A site where positive charges lie beside exposed nonpolar groups asks two things of a binder: it must cover the nonpolar surface, and it must leave each charge with a partner or with access to water. The FkbM domain-containing methyltransferase from Rhodobacterales presents such a site, with arginines interspersed among alanine, proline, isoleucine and valine. The binder studied here is a 66-residue minibinder with two helices.

Target sequence: MKSAFPDHSEQFPGSSDPDLRARLAKAGRPSHITSFGVTFPTDLPPMIPRIRRVLAANEYEEKETKAALRVVRRGDKVVELGAGMGYMSSIVAVNCAPSEVHAFEANPGLIPCIRRVHSENGIGNATVHHALLGDAAGEATFYVRKIFVASSLLPEPADDVTHTATVPVLPARETIAKIDPDILICDIEGAELDVLPMLDLSRLRGAIVELHPQYIGLKGVQVVFDAMNAAGLVYNPKRSISKVVTFSRPE

Starting binder: MTKAEIIKNLELDIQETQNIVALFEDVLAGMPDKGSKTAIKIQEELDLFQDFLAQLQEDLAAFKAN

All structures and binding outcomes described here are computed predictions, not measurements. Each candidate is made from the template, the best design so far, and is compared with it.

## Candidate 1: position 12

Engineered into the template, the mutation of leucine 12 to tyrosine loosens predicted binding. Either side chain rests against target Arg29, but elsewhere binder Met1 loses target Gly28 and binder Phe24 loses target Val149. The larger ring may disturb how the helix sits, and leucine stays.

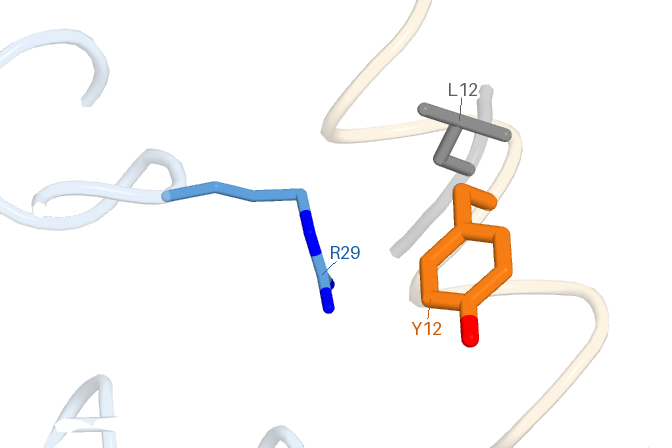
Leucine 12 to tyrosine beside target Arg29, with the old side chain gray, the new one orange and the target blue. These views use one predicted model apiece and draw its polar contacts as dashes; only those that persist from model to model count as bonds in the text.

## Candidate 2: position 44

The variant with glutamate 44 changed to leucine has a predicted affinity similar to the template's. Glutamate only grazes target Gln214 and Tyr215, and leucine finds no lasting partner. Little is lost or gained, and the mutation is not retained.

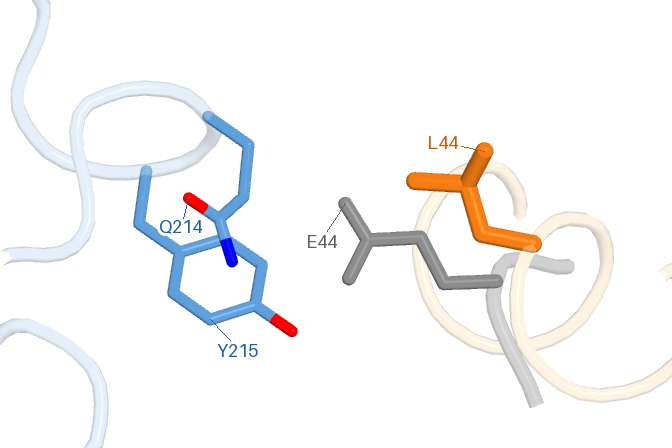
Glutamate 44 to leucine, with target Gln214 and Tyr215.

## Candidate 3: positions 10 and 52

Leucine 10 to arginine with phenylalanine 52 to leucine amounts to a large predicted setback. Binder Arg10 still meets target Ala25. Binder Leu52 keeps target Pro49, Arg50 and Arg53 but misses Phe12, while binder Asp13 slips off target Pro49. Either the lost ring or the added charge near a basic surface could be responsible.

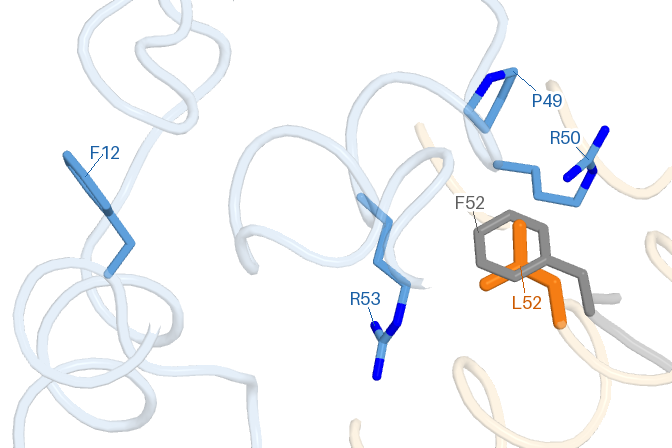
Phenylalanine 52 to leucine, with target Phe12, Pro49, Arg50 and Arg53.

## Candidate 4: position 13

When aspartate 13 is changed to glutamine, predicted binding is greatly weakened. The aspartate forms salt bridges with target Arg29 and Arg52 and lies against Pro49, whereas glutamine makes only glancing contacts. Binder Asn9 and Leu12 also lose target Arg29, which suggests that the carboxylate both pairs with this arginine and positions it for its neighbours.

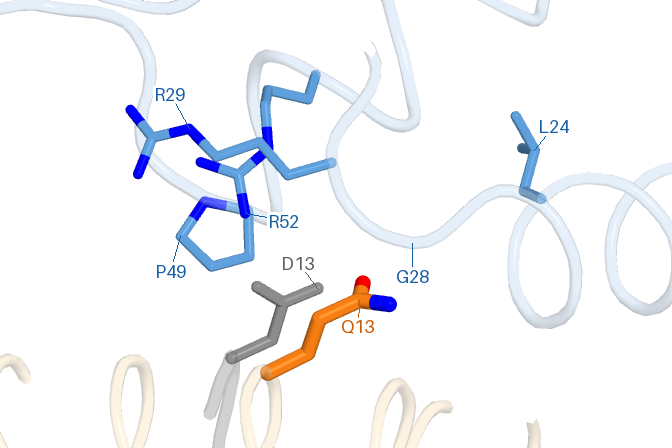
Aspartate 13 to glutamine, with target Arg29, Pro49 and Arg52.

## Candidate 5: positions 24 and 44

Built into the template, phenylalanine 24 to isoleucine and glutamate 44 to tryptophan preserve predicted binding. Isoleucine keeps target Ile147 but gives up Val149, and tryptophan makes no persistent contact. The salt bridge from binder Lys41 to target Glu189 also lapses. These losses appear tolerable, but the template is unchanged.

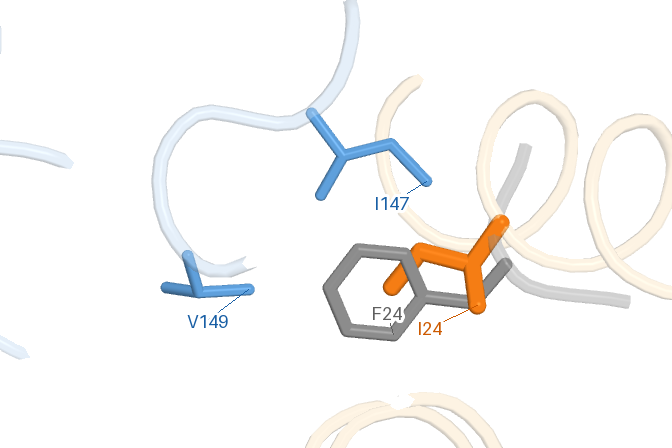
Phenylalanine 24 to isoleucine, with target Ile147 and Val149.

## Candidate 6: positions 13 and 24

The variant combining aspartate 13 to leucine with phenylalanine 24 to leucine has far lower predicted affinity. It cannot be placed reliably on the target, so its contacts are unknown. Leucine cannot replace the charge pairing with target Arg29 and Arg52, a plausible cause given candidate 4, although the second mutation may contribute.

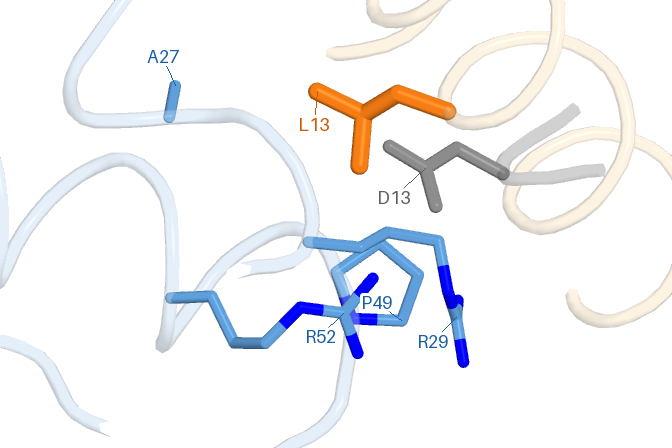
Aspartate 13 to leucine, with target Ala27, Arg29, Pro49 and Arg52.

## Candidate 7: positions 58 and 63

Glutamate 58 to aspartate with phenylalanine 63 to aspartate is a predicted setback. The shorter acid at 58 loses the salt bridge to target Arg21. At 63, packing against target Ala22, Ala25 and Lys26 gives way to a salt bridge with Lys26. The new ion pair apparently fails to repay the losses, whose separate costs are unknown.

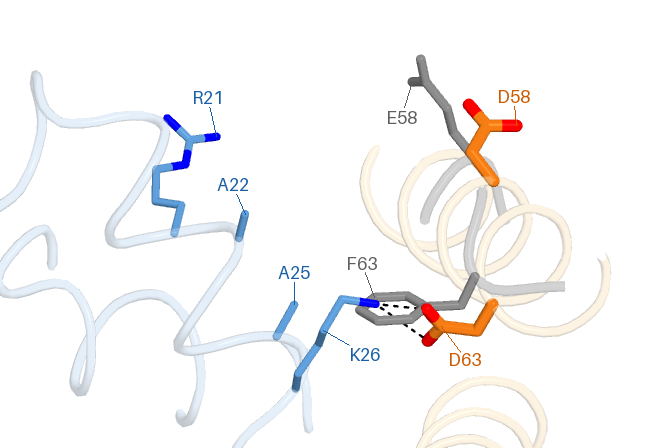
Glutamate 58 and phenylalanine 63 to aspartate, with target Arg21, Ala22, Ala25 and Lys26.

## Candidate 8: positions 13 and 16

When aspartate 13 to methionine and glutamate 16 to leucine are introduced, predicted binding is much weaker. In the template, both acids pair with target Arg29 and touch Pro49. The variant has no dependable bound arrangement to inspect, but nonpolar replacements would presumably leave that arginine without its counter-charges.

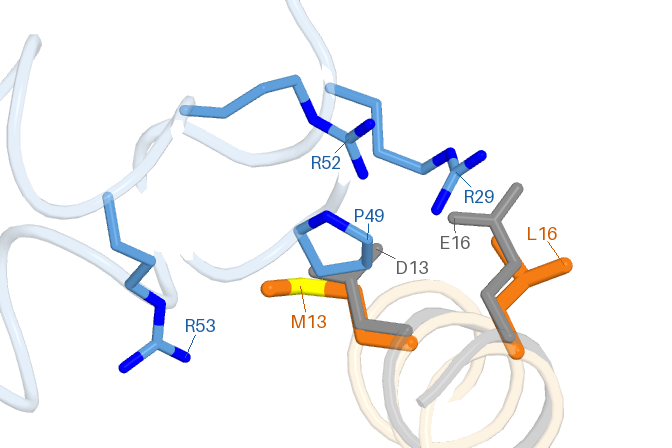
Aspartate 13 to methionine and glutamate 16 to leucine, overlaid on the template's pose, with target Arg29, Pro49, Arg52 and Arg53.

## Candidate 9: positions 12 and 51

Placed in the template, leucine 12 to tryptophan and aspartate 51 to serine loosen modelled binding. Tryptophan meets target Arg29 as leucine does, and neither residue at 51 holds a steady contact. The contacts do not explain the decline, though it echoes the result with tyrosine at 12.

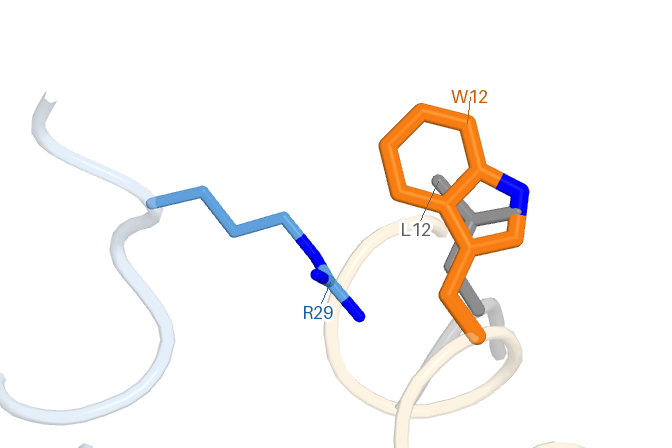
Leucine 12 to tryptophan, with target Arg29.

## Candidate 10: positions 24 and 37

The variant carrying phenylalanine 24 to glutamate and lysine 37 to histidine has higher predicted affinity. Where lysine merely brushes target Leu154 and Tyr215, histidine settles against them and hydrogen-bonds to the backbone of target Glu189. Binder Glu24 keeps target Ile147 but loses Val149. Meanwhile, binder Lys41 gains target Val149, and binder Ile42 gains target Ile147.

A compact ring that can both pack and hydrogen-bond seems well suited to this patch, but neither mutation is tested alone. Both enter the template.

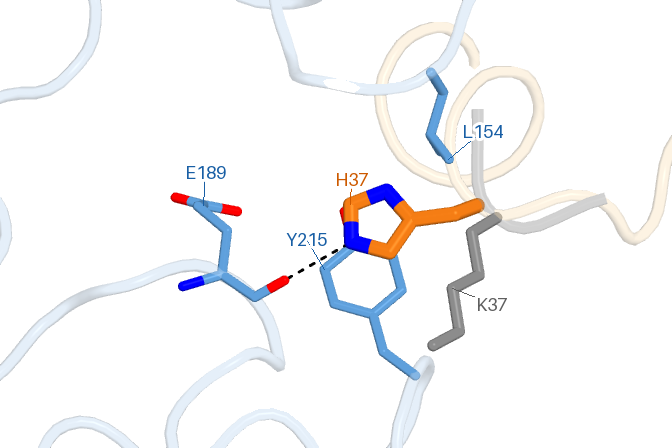
Lysine 37 to histidine, with target Leu154, Glu189 and Tyr215.

## Candidate 11: positions 38 and 52

For threonine 38 to isoleucine with phenylalanine 52 to tyrosine, the prediction is a severe setback. Isoleucine trades a hydrogen bond to the backbone of target Glu156 for packing against Leu154 and Pro157. Tyrosine keeps the ring's contacts with target Pro49, Arg50 and Arg53. Binder His37 loses its bond to target Glu189, and binder Asp13 its bridge to target Arg53. The lost polar contacts may explain the result, but the blame cannot be divided.

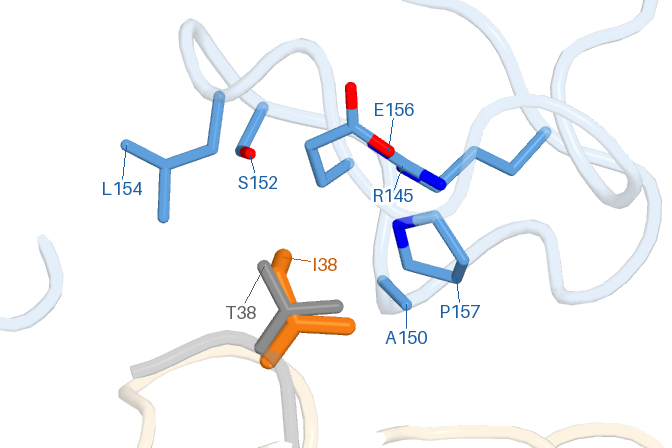
Threonine 38 to isoleucine, with target Leu154, Glu156 and Pro157.

## Candidate 12: position 13

When aspartate 13 becomes serine, predicted binding is weakened. Serine still touches target Pro49 but forfeits the salt bridges to Arg29, Arg52 and, in this template, Arg53. Binder Asn9 and Leu12 again lose target Arg29. Small size and polarity seem to be no substitute for charge.

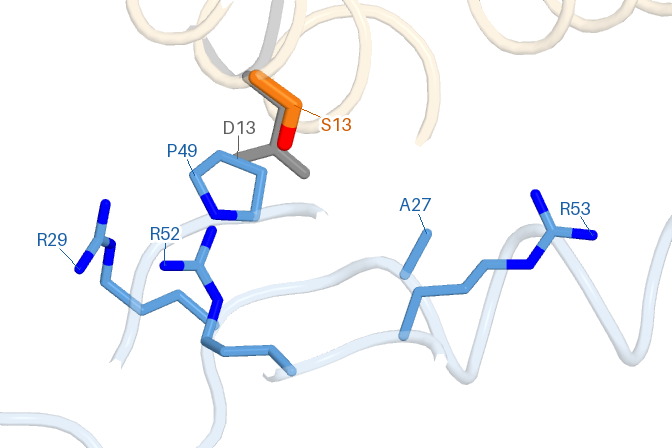
Aspartate 13 to serine, with target Arg29, Pro49, Arg52 and Arg53.

## Candidate 13: positions 12 and 52

Engineered together, leucine 12 to methionine and phenylalanine 52 to methionine loosen predicted binding. Binder Met12 preserves the contact with target Arg29, while binder Met52 keeps target Arg50 and Arg53 but loses Pro49. A flexible chain may cover proline less well than a flat ring does, although the change at 12 could also matter.

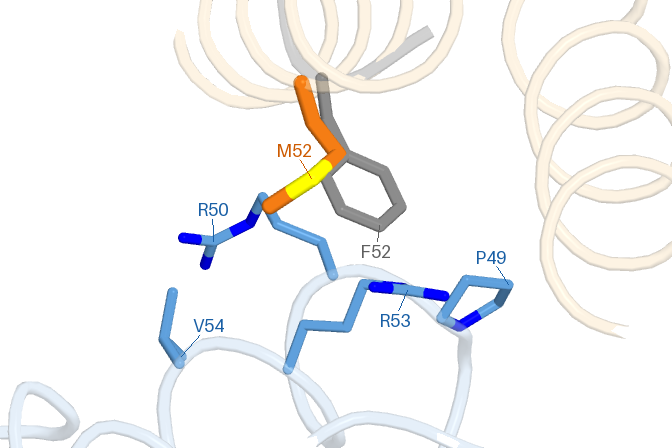
Phenylalanine 52 to methionine, with target Pro49, Arg50, Arg53 and Val54.

## Candidate 14: positions 4 and 22

The variant with alanine 4 to glutamate and alanine 22 to serine is similar to the template in computed affinity. Neither position engages the target steadily before or after, which fits the outcome. Neither mutation is kept.

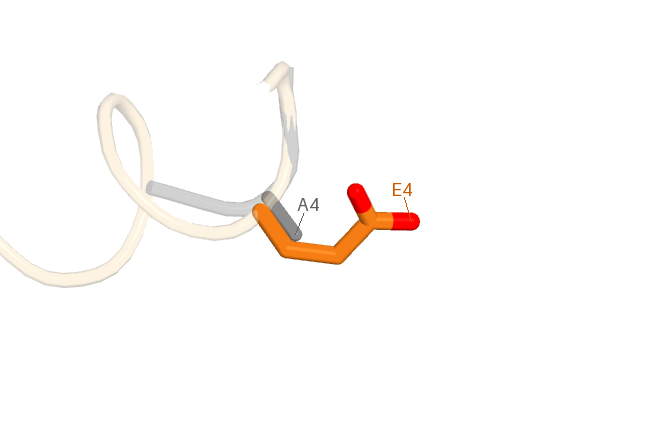
Alanine 4 to glutamate, with no target residue near enough to show.

## Candidate 15: position 62

Alanine 62 to leucine is predicted to be a neutral change. Alanine scarcely reaches target Leu20, whereas leucine packs against both Leu20 and Phe12 of the target. Added contact need not bring added benefit, and the template keeps alanine.

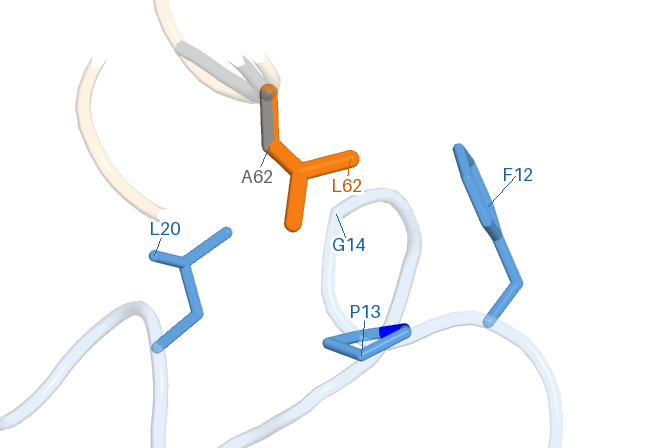
Alanine 62 to leucine, with target Phe12, Pro13, Gly14 and Leu20.

## Candidate 16: position 41

When lysine 41 is changed to phenylalanine, predicted binding is essentially unchanged. The ring maintains contact with target Val149 and Ala150 and lies against Glu189, with which lysine forms a salt bridge. Nonpolar packing may offset the lost ion pair, or that pair may be worth little, as candidate 5 suggests. Lysine stays.

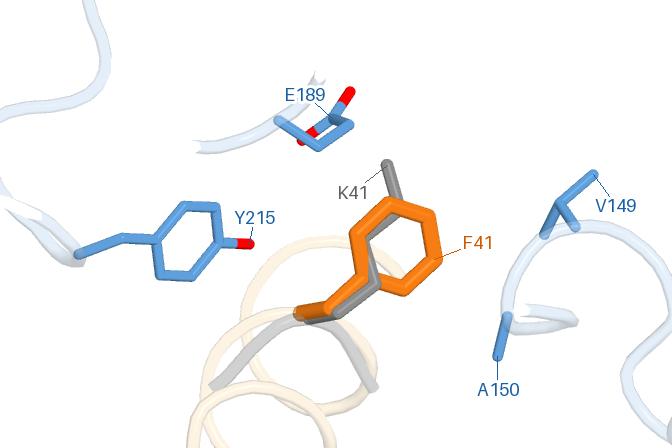
Lysine 41 to phenylalanine, with target Val149, Ala150, Glu189 and Tyr215.

## Candidate 17: position 63

Introduced into the template, phenylalanine 63 to valine tightens predicted binding. In this template the ring rests on target Leu24. Valine has no stable contact, and the binder shifts: its Ile6, Leu10 and Thr38 gain target Lys26, Ala25 and Pro157, respectively. In exchange, binder Asp13 and Leu56 lose target Arg53, and binder Asp59 loses target Arg23. The benefit seems indirect, perhaps because removing bulk lets the helices seat better. Valine is carried forward.

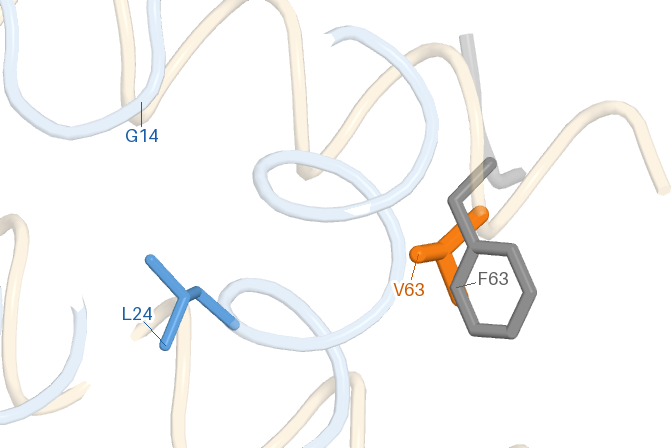
Phenylalanine 63 to valine, with target Gly14 and Leu24.

## Candidate 18: position 49

The variant with phenylalanine 49 changed to asparagine has higher predicted affinity. Phenylalanine lies against target Ile48 and Arg50. Asparagine instead hydrogen-bonds to Arg50, and binder Glu45 gains a salt bridge to the same arginine. Polar partners appear to serve this charged group better than the ring does, and the mutation is retained.

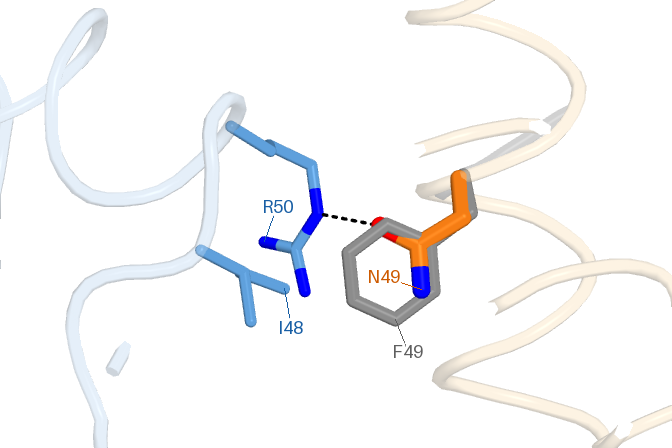
Phenylalanine 49 to asparagine, with target Ile48 and Arg50.

## The resulting design

Candidate 18 is the best design overall, with predicted binding far better than that of the starting binder. It carries phenylalanine 24 to glutamate, lysine 37 to histidine, phenylalanine 49 to asparagine and phenylalanine 63 to valine.

Final binder: MTKAEIIKNLELDIQETQNIVALEEDVLAGMPDKGSHTAIKIQEELDLNQDFLAQLQEDLAAVKAN

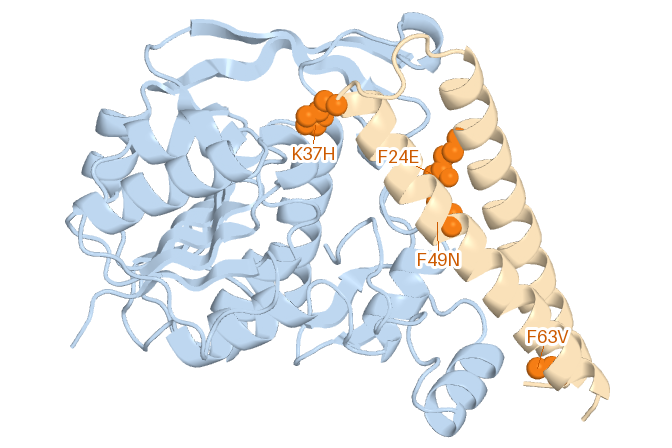
The whole final complex, with the target pale blue, the binder pale orange and the side chains that differ from the start as orange spheres.

## What the target asks of a binder

Above all, the predictions favor acidic and polar partners for the target's arginines. Binder Asp13, facing target Arg29 and Arg52, has the strongest support, since every candidate that replaces it fares worse. Binder Asn49 is preferred to phenylalanine beside target Arg50. Binder Glu16, Glu45, Glu58 and Asp59 extend the modelled charge pairing, though none is tested alone.

Around these charges, the favored design keeps phenylalanine at binder position 52, against target Pro49 and its neighbouring arginines. It also has binder His37 and Thr38 hydrogen-bonded to the target backbone, and binder Glu24 against target Ile147. The evidence for all of these comes from paired mutations. Binder positions 4, 22, 41, 44 and 62 tolerate the substitutions tried, without predicted gain.

The predictions argue against neutralizing binder position 13, placing a large aromatic group at 12, or assuming that more nonpolar contact is always better. They prefer valine to phenylalanine at 63 even though valine makes no steady contact, so a side chain is best judged by its effect on the whole interface.